# Nanobody substitutions against a DUF3081 domain-containing protein

The target is a DUF3081 domain-containing protein from unclassified Caudoviricetes, and the sequence used may be just one domain of it.

Target sequence: MREQLLKLLNRFIYGTEELHTTGEGDSEIWTIISTHREKTLVTVEFQKHRIYLYNHLGDKYYFDHPETEAELGNLVTFIITTKR

Starting nanobody (VHH): QVQLQESGGGLVQAGGSLRLSCAASGSNIIIITTGWYRQAPGKQRELLASINALGFTNYADSVKDRFTISRDNAKNTVYLQINSLKPEDTAVYYCNSLIAKRGSGPRYYWGQGTQVTVSS

Here is the predicted structure of the unmutated complex.
Amino acid sequence: MREQLLKLLNRFIYGTEELHTTGEGDSEIWTIISTHREKTLVTVEFQKHRIYLYNHLGDKYYFDHPETEAELGNLVTFIITTKR
Amino acid sequence: QVQLQESGGGLVQAGGSLRLSCAASGSNIIIITTGWYRQAPGKQRELLASINALGFTNYADSVKDRFTISRDNAKNTVYLQINSLKPEDTAVYYCNSLIAKRGSGPRYYWGQGTQVTVSS
Repeated sequence: MREQLLKLLNRFIYGTEELHTTGEGDSEIWTIISTHREKTLVTVEFQKHRIYLYNHLGDKYYFDHPETEAELGNLVTFIITTKR
Repeated sequence: QVQLQESGGGLVQAGGSLRLSCAASGSNIIIITTGWYRQAPGKQRELLASINALGFTNYADSVKDRFTISRDNAKNTVYLQINSLKPEDTAVYYCNSLIAKRGSGPRYYWGQGTQVTVSS
């Protein structure tokens, strides 16, 4: 599921943005950054029971781990919408 | 808190058109996806069309040539244009949106419905 999430997200990463991953398992963190503005746009924190998302203002959201393609698509849609 | 309100229904002659609106209210919300459904008496709700925040759409085969879904992000409103209406399109039309609020996870919300009646 995470590999599919990463593939889908990369379709929406602009040339002025980068997606970085650190850690693994229940402590994996992804950041999408703007290289032009040198600024974090979204942080995605994978925890054992939930995924936590933070926008550039630090607002926190949480999602269940996606179990269907529809749930995966909703998570992608939210991440891409929030990074804009 | 978060509410969805449909509008734009009414009585229309066969062959006519209506534009239905689904307006979301609430502060600090992100609308992830919206679907339009309809339900005729004694039948289950059926999905007609959906649109997400990235603009991707999907349509039921039965309506894809006559219905168009669109969104206006500035107004938090999703539209369903329903053309070439037939008596069998008579139903209550509902919107359903997956909405995320700051500090929580996303939830589905339903509107109360708007009646569409097509006369011959």

The site on the target combines a largely hydrophobic helical surface (Phe12, Asn74, Thr77, Phe78 and Ile80 to Thr82) with a strand running from Asp59 to Phe63. The target's loop residues Arg50, Asp64 and Arg84 add charge. Numbering is sequential along each chain and follows no antibody scheme.

All structures and binding outcomes here are computed, not measured. Each candidate makes substitutions in the template, the best nanobody so far, and is ranked against it.

## 1. Positions 104 and 106

This candidate has valine in place of both Ser104 and Pro106 in CDR3. The serine forms a backbone-to-backbone hydrogen bond with target Tyr62, and the proline rests on target Phe63.

It ranks far worse, with no reliable binding pose. Losing proline's rigidity or adding a branched side chain at 104 may disturb the loop's pairing with the target strand.

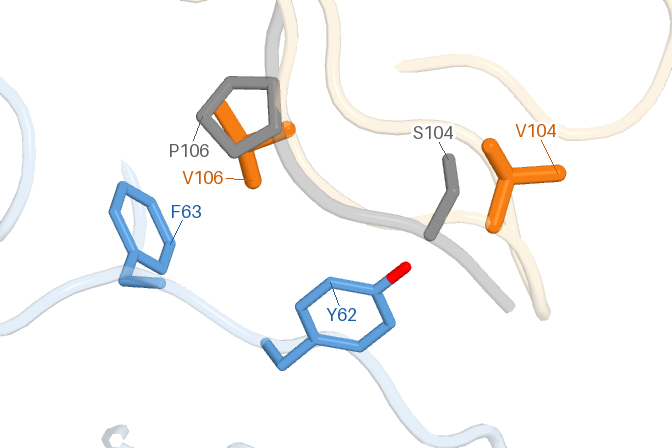
Valines in place of Ser104 and Pro106 near target Tyr62 and Phe63, with old side chains gray, new ones orange and target residues blue. These views use one predicted model apiece and draw its polar contacts as dashes; only those that persist from model to model count as bonds in the text.

## 2. Positions 32 and 33

CDR1 takes glutamate in place of Ile32 and isoleucine in place of Thr33. Ile32 sits against target Phe63, Asn74, Thr77 and Phe78, while Thr33 only grazes Asn74.

The pair ranks far lower, and its placement is uncertain. Burying a charge between two aromatic rings is the likelier problem, though the second substitution may contribute.

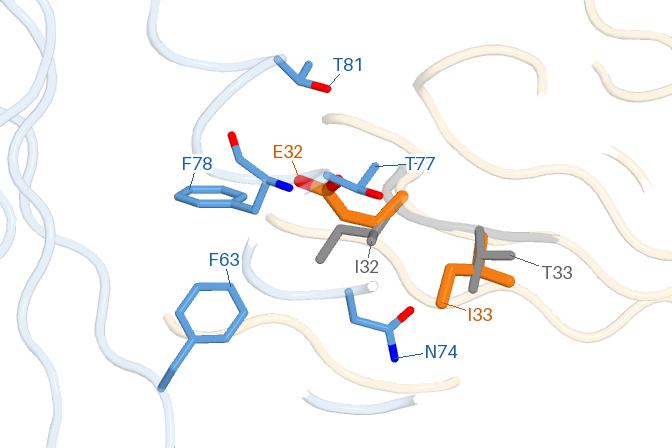
Glutamate 32 and isoleucine 33, overlaid on the template's pose, near target Phe63, Asn74, Thr77 and Phe78.

## 3. Positions 98 and 104

Here aspartate stands in place of Leu98, which touches target Asn74, and isoleucine in place of Ser104, the backbone partner of target Tyr62.

The candidate ranks far worse and has no dependable pose. Aspartate may be costly to shield from water, and isoleucine, like valine, branches close to the backbone.

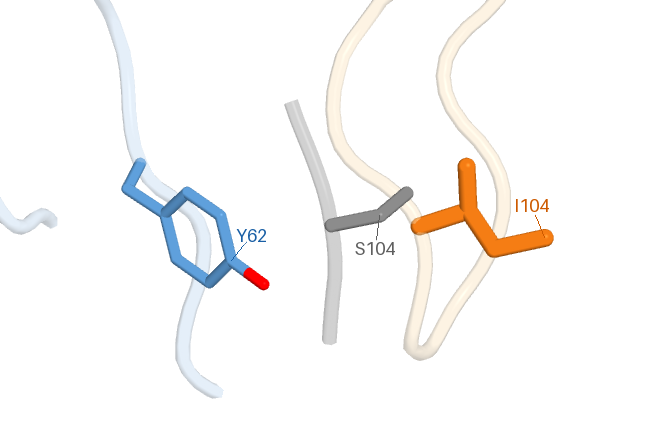
Isoleucine in place of Ser104, overlaid on the template's pose, beside target Tyr62.

## 4. Positions 98 and 108

The substitutions are valine in place of Leu98 and phenylalanine in place of Tyr108. The leucine lies against target Asn74, which the tyrosine just brushes.

Although both are conservative, the result ranks far lower, without a convincing pose. The modest original contacts do not explain so large a drop.

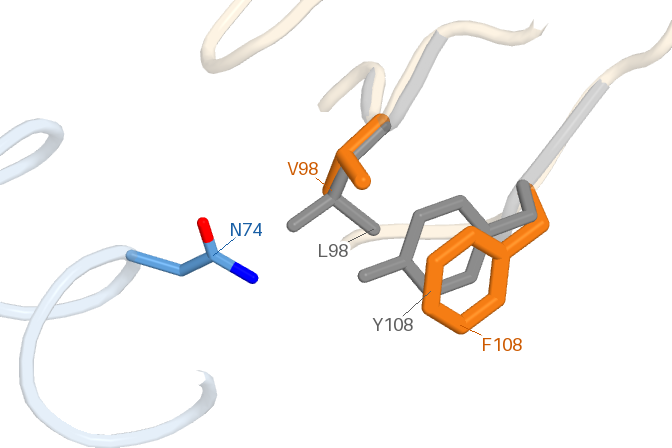
Valine in place of Leu98 and phenylalanine in place of Tyr108, near target Asn74.

## 5. Positions 98 and 103

CDR3 carries alanine in place of Leu98, the neighbor of target Asn74, and methionine in place of Gly103, whose backbone hydrogen-bonds to that of target Lys60.

This ranks far worse, and no clear binding mode emerges. Alanine may leave a gap beside Asn74, but its effect cannot be separated from methionine's.

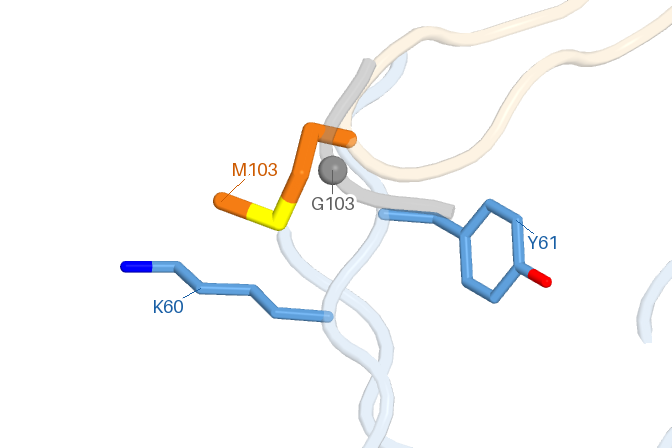
Methionine in place of Gly103, near target Lys60 and Tyr61.

## 6. Positions 103 and 104

Tryptophan goes in place of both Gly103 and Ser104, which pair with the backbone of target Lys60 and Tyr62, respectively.

The candidate ranks about the same, and the template stays. Trp103 keeps the hydrogen bond and leans on target Asp59 and Lys60, while Trp104 loses its bond and only skims Lys60, Tyr61 and Tyr62. Gain and loss may cancel, and bulk alone appears tolerable here.

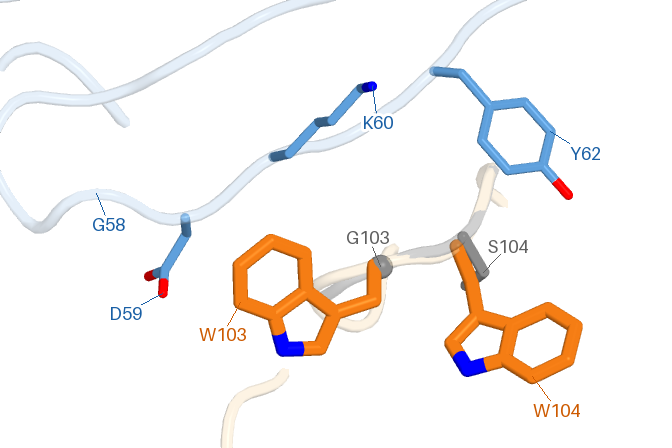
Tryptophans in place of Gly103 and Ser104, beside target Gly58, Asp59, Lys60 and Tyr62.

## 7. Positions 98 and 102

This candidate has valine in place of Leu98, next to target Asn74, and lysine in place of Arg102. The arginine contacts target Tyr61 and Asp59, forming a salt bridge with the latter.

It ranks worse. Lys102 preserves those interactions and binder Thr33 gains a hydrogen bond to Asn74, but Val98 hardly reaches that residue. Looser packing at 98 is a plausible cause.

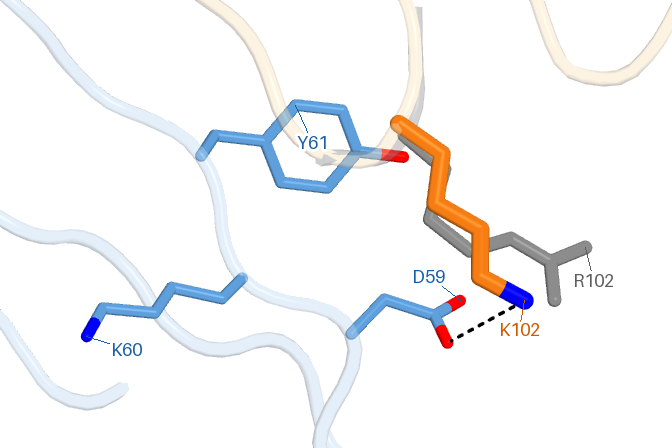
Lysine in place of Arg102, with target Asp59, Lys60 and Tyr61.

## 8. Positions 54 and 106

Threonine comes in place of Leu54 in CDR2, and alanine in place of Pro106. The leucine nestles among target Phe12, Thr77 and Ile80, and the proline meets target Phe63.

Together they rank far lower, leaving the pose unresolved. Both reduce hydrophobic surface, so either could be responsible.

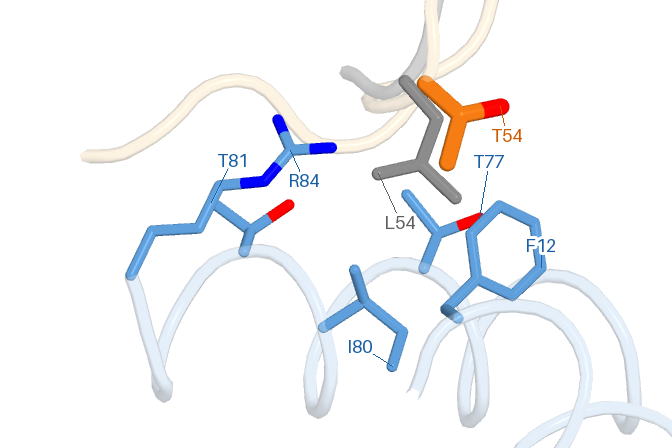
Threonine in place of Leu54, overlaid on the template's pose, near target Phe12, Thr77, Ile80, Thr81 and Arg84.

## 9. Positions 32 and 102

The nanobody receives threonine in place of Ile32, which touches target Phe63, Asn74, Thr77 and Phe78. It also takes proline in place of Arg102, which touches target Asp59 and Tyr61.

It ranks far worse and cannot be placed with confidence. Threonine probably fills the hydrophobic patch poorly, and proline may bend the loop just before the strand pairing.

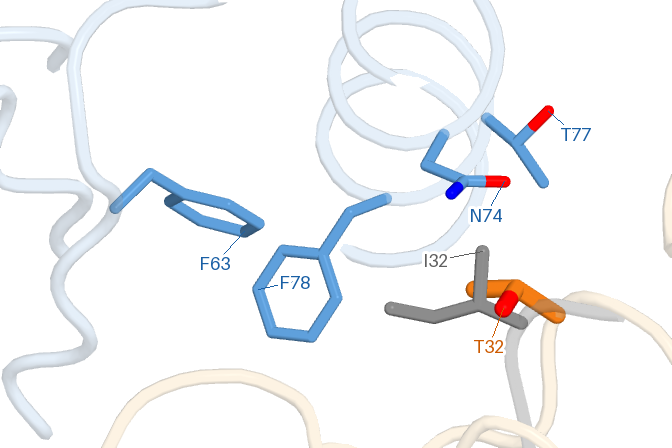
Threonine in place of Ile32, among target Phe63, Asn74, Thr77 and Phe78.

## 10. Positions 30 and 102

Valine stands in place of Ile30, which rests on target Phe78. Alanine stands in place of Arg102, which lies against target Tyr61 and is salt-bridged to Asp59.

The candidate ranks better and becomes the template. Val30 touches both Phe78 and target Thr81, and Ala102 still meets Asp59 and Tyr61. The salt bridge thus seems dispensable, and smaller side chains may seat the loops more snugly, though neither substitution is tested alone.

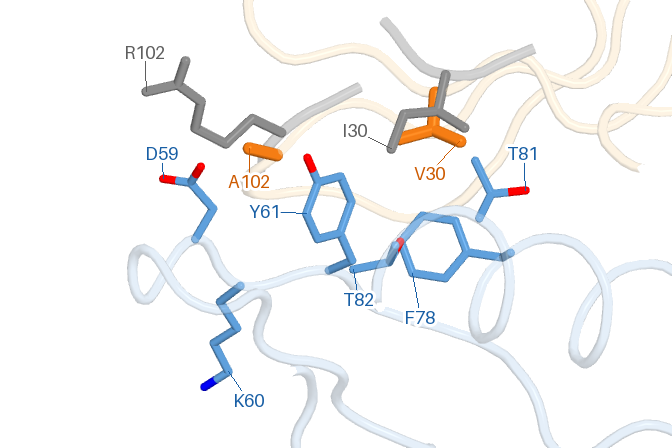
Valine in place of Ile30 and alanine in place of Arg102, with target Asp59, Tyr61, Phe78 and Thr81.

## 11. Positions 54 and 105

This candidate puts glycine in place of Leu54, which contacts target Phe12, Thr77 and Ile80, and alanine in place of Gly105, which grazes target Tyr62.

It ranks far lower, with no trustworthy pose. As in candidate 8, removing the leucine probably uncovers a hydrophobic patch, although the alanine's share is unknown.

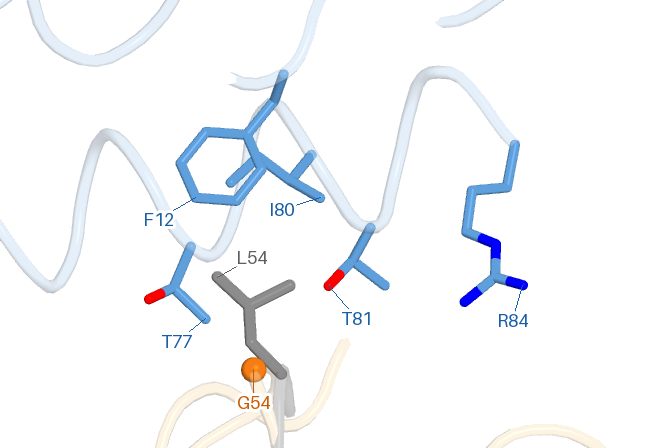
Glycine in place of Leu54, near target Phe12, Thr77, Ile80, Thr81 and Arg84.

## 12. Positions 52 and 102

Leucine appears in place of both Asn52, which sits against target Thr77, and Ala102, which touches target Asp59 and Tyr61.

The result ranks far worse. Leu52 finds no lasting contact, and Leu102 trades Tyr61 for target Lys60. Binder Ala53 and Leu54 shift toward target Gly73 and Val76, and binder Ile32 loses Phe78. Despite a new hydrogen bond from the Leu54 backbone to Thr77, the nanobody seems displaced from its best fit.

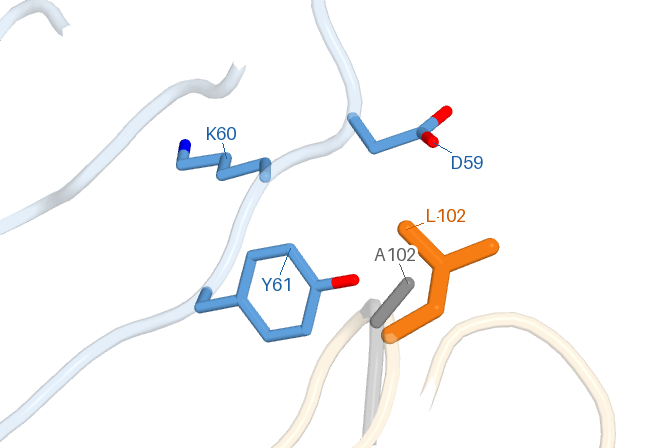
Leucine in place of Ala102, beside target Asp59, Lys60 and Tyr61.

## 13. Positions 98 and 106

CDR3 takes glutamine in place of Leu98, which meets target Asn74, and phenylalanine in place of Pro106, which meets target Phe63.

This ranks far lower. Gln98 and binder Thr33 both hydrogen-bond to Asn74, and Phe106 spreads over target Phe63, Asn74, Leu75 and Phe78. However, binder Ile32 loses Phe63 and binder Ala53 loses Thr81. The new ring may crowd out existing packing, so added contacts need not help.

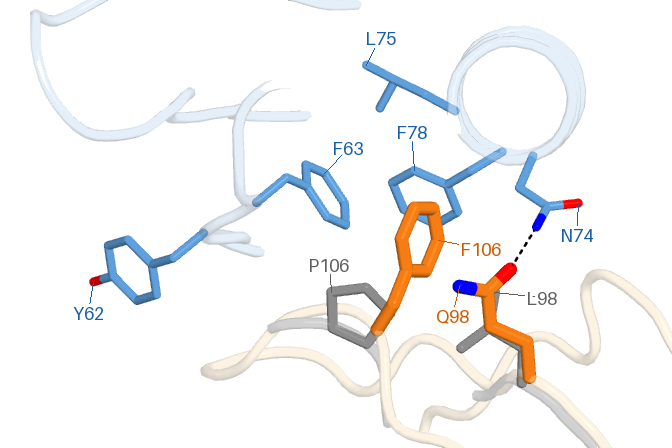
Phenylalanine in place of Pro106 and glutamine in place of Leu98, with target Phe63, Asn74, Leu75 and Phe78.

## 14. Positions 103 and 104

The substitutions are phenylalanine in place of Gly103 and valine in place of Ser104, the backbone partners of target Lys60 and Tyr62.

The candidate ranks worse. Phe103 keeps its hydrogen bond and lies against Lys60, but Val104 loses its bond, and binder Ala102 leaves target Asp59. Weaker strand pairing, with too little compensation, is the likely reason.

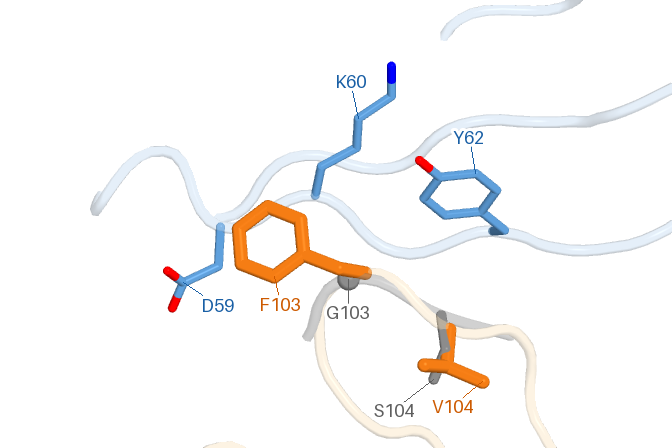
Phenylalanine in place of Gly103 and valine in place of Ser104, beside target Asp59, Lys60 and Tyr62.

## 15. Positions 28 and 104

Serine goes in place of Asn28, a CDR1 residue in faint contact with target Asp59 and Tyr61. Glycine goes in place of Ser104, which pairs with target Tyr62.

Ranking higher, this becomes the template. Ser28 gains a backbone hydrogen bond to Tyr61, and Gly104 keeps the pairing with Tyr62. The new bond, an easier loop conformation or both could account for the gain.

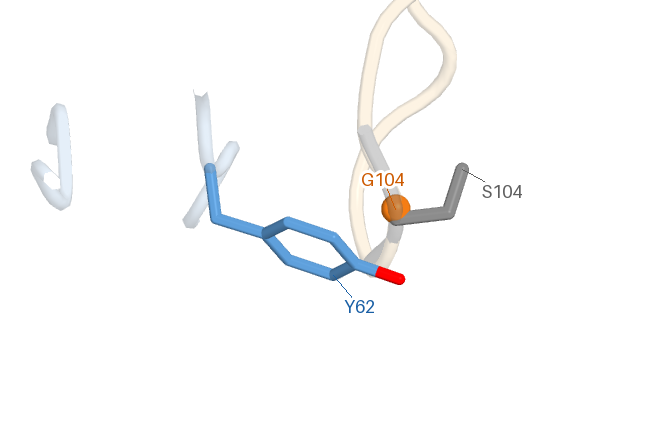
Glycine in place of Ser104, beside target Tyr62.

## 16. Positions 30 and 108

This candidate has asparagine in place of Val30, which now touches target Tyr61, Phe78 and Thr81, and valine in place of Tyr108, which brushes target Asn74.

It ranks lower. Asn30 keeps Phe78 and hydrogen-bonds to Tyr61, but binder Ser28 loses its bond there. Thr81 passes from position 30 to binder Leu54, and Val108 makes no consistent contact. Swapping one hydrogen bond for another probably fails to repay the lost hydrophobic packing.

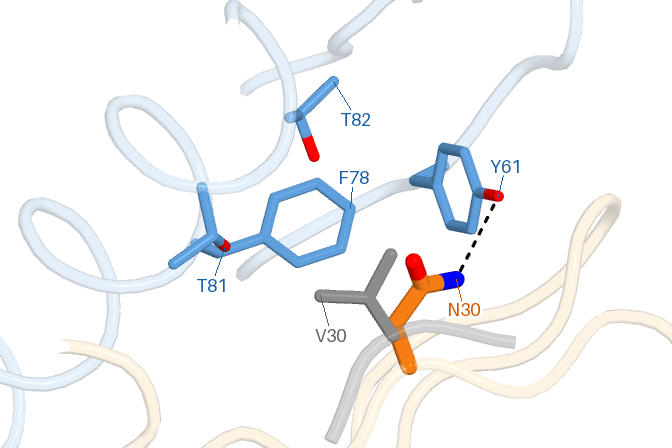
Asparagine in place of Val30, near target Tyr61, Phe78, Thr81 and Thr82.

## 17. Positions 31 and 105

Valine stands in place of Ile31, which has no stable target contact, and tyrosine in place of Gly105, which grazes target Tyr62.

The candidate ranks better and is carried forward. Tyr105 lies across target Tyr62, Phe63 and Asp64 and hydrogen-bonds to Arg50, although binder Val30 loses Tyr61. Val31 still makes no stable contact, so the tyrosine is the likelier source of the gain.

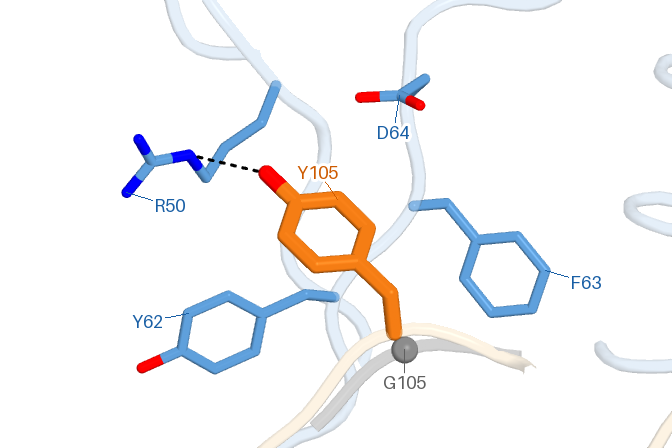
Tyrosine in place of Gly105, with target Arg50, Tyr62, Phe63 and Asp64.

## The final design

Candidate 17 is the best overall. It ranks far better than the starting nanobody and has a confidently predicted interface. Its new residues are Ser28, Val30, Val31, Ala102, Gly104 and Tyr105.

Final sequence: QVQLQESGGGLVQAGGSLRLSCAASGSSIVVITTGWYRQAPGKQRELLASINALGFTNYADSVKDRFTISRDNAKNTVYLQINSLKPEDTAVYYCNSLIAKAGGYPRYYWGQGTQVTVSS

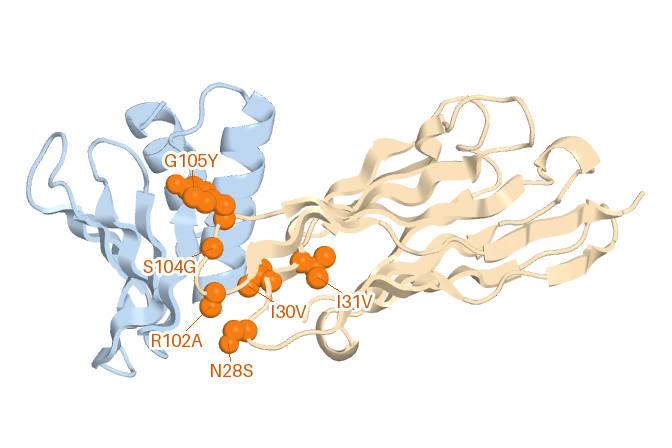
The final complex, with the target pale blue, the binder pale orange and side chains that differ from the start as orange spheres.

## What this target wants from a binder

On the helical surface, the predictions favor aliphatic binder side chains: Val30 on target Phe78 and Thr81, Ile32 between Phe63 and Phe78, Leu54 on Phe12 and Ile80, and Leu98 on Asn74. Binder Asn52, Ala53 and Ala100 fill in around them, and Pro106 covers target Phe63.

Along the target strand, they favor backbone hydrogen bonds from binder Gly103 and Gly104 to Lys60 and Tyr62, and from binder Ser28 to Tyr61. Alanine suffices at binder position 102, with no salt bridge. At 105, tyrosine offers both a ring for packing and a polar tip suited to target Arg50.

The predictions disfavor polar or charged residues at binder positions 30, 32, 54 and 98, shorter side chains at the last three, valine or isoleucine at 104, and replacing Asn52, Pro106 or Tyr108. Because every substitution comes paired with another, each of these preferences remains an inference.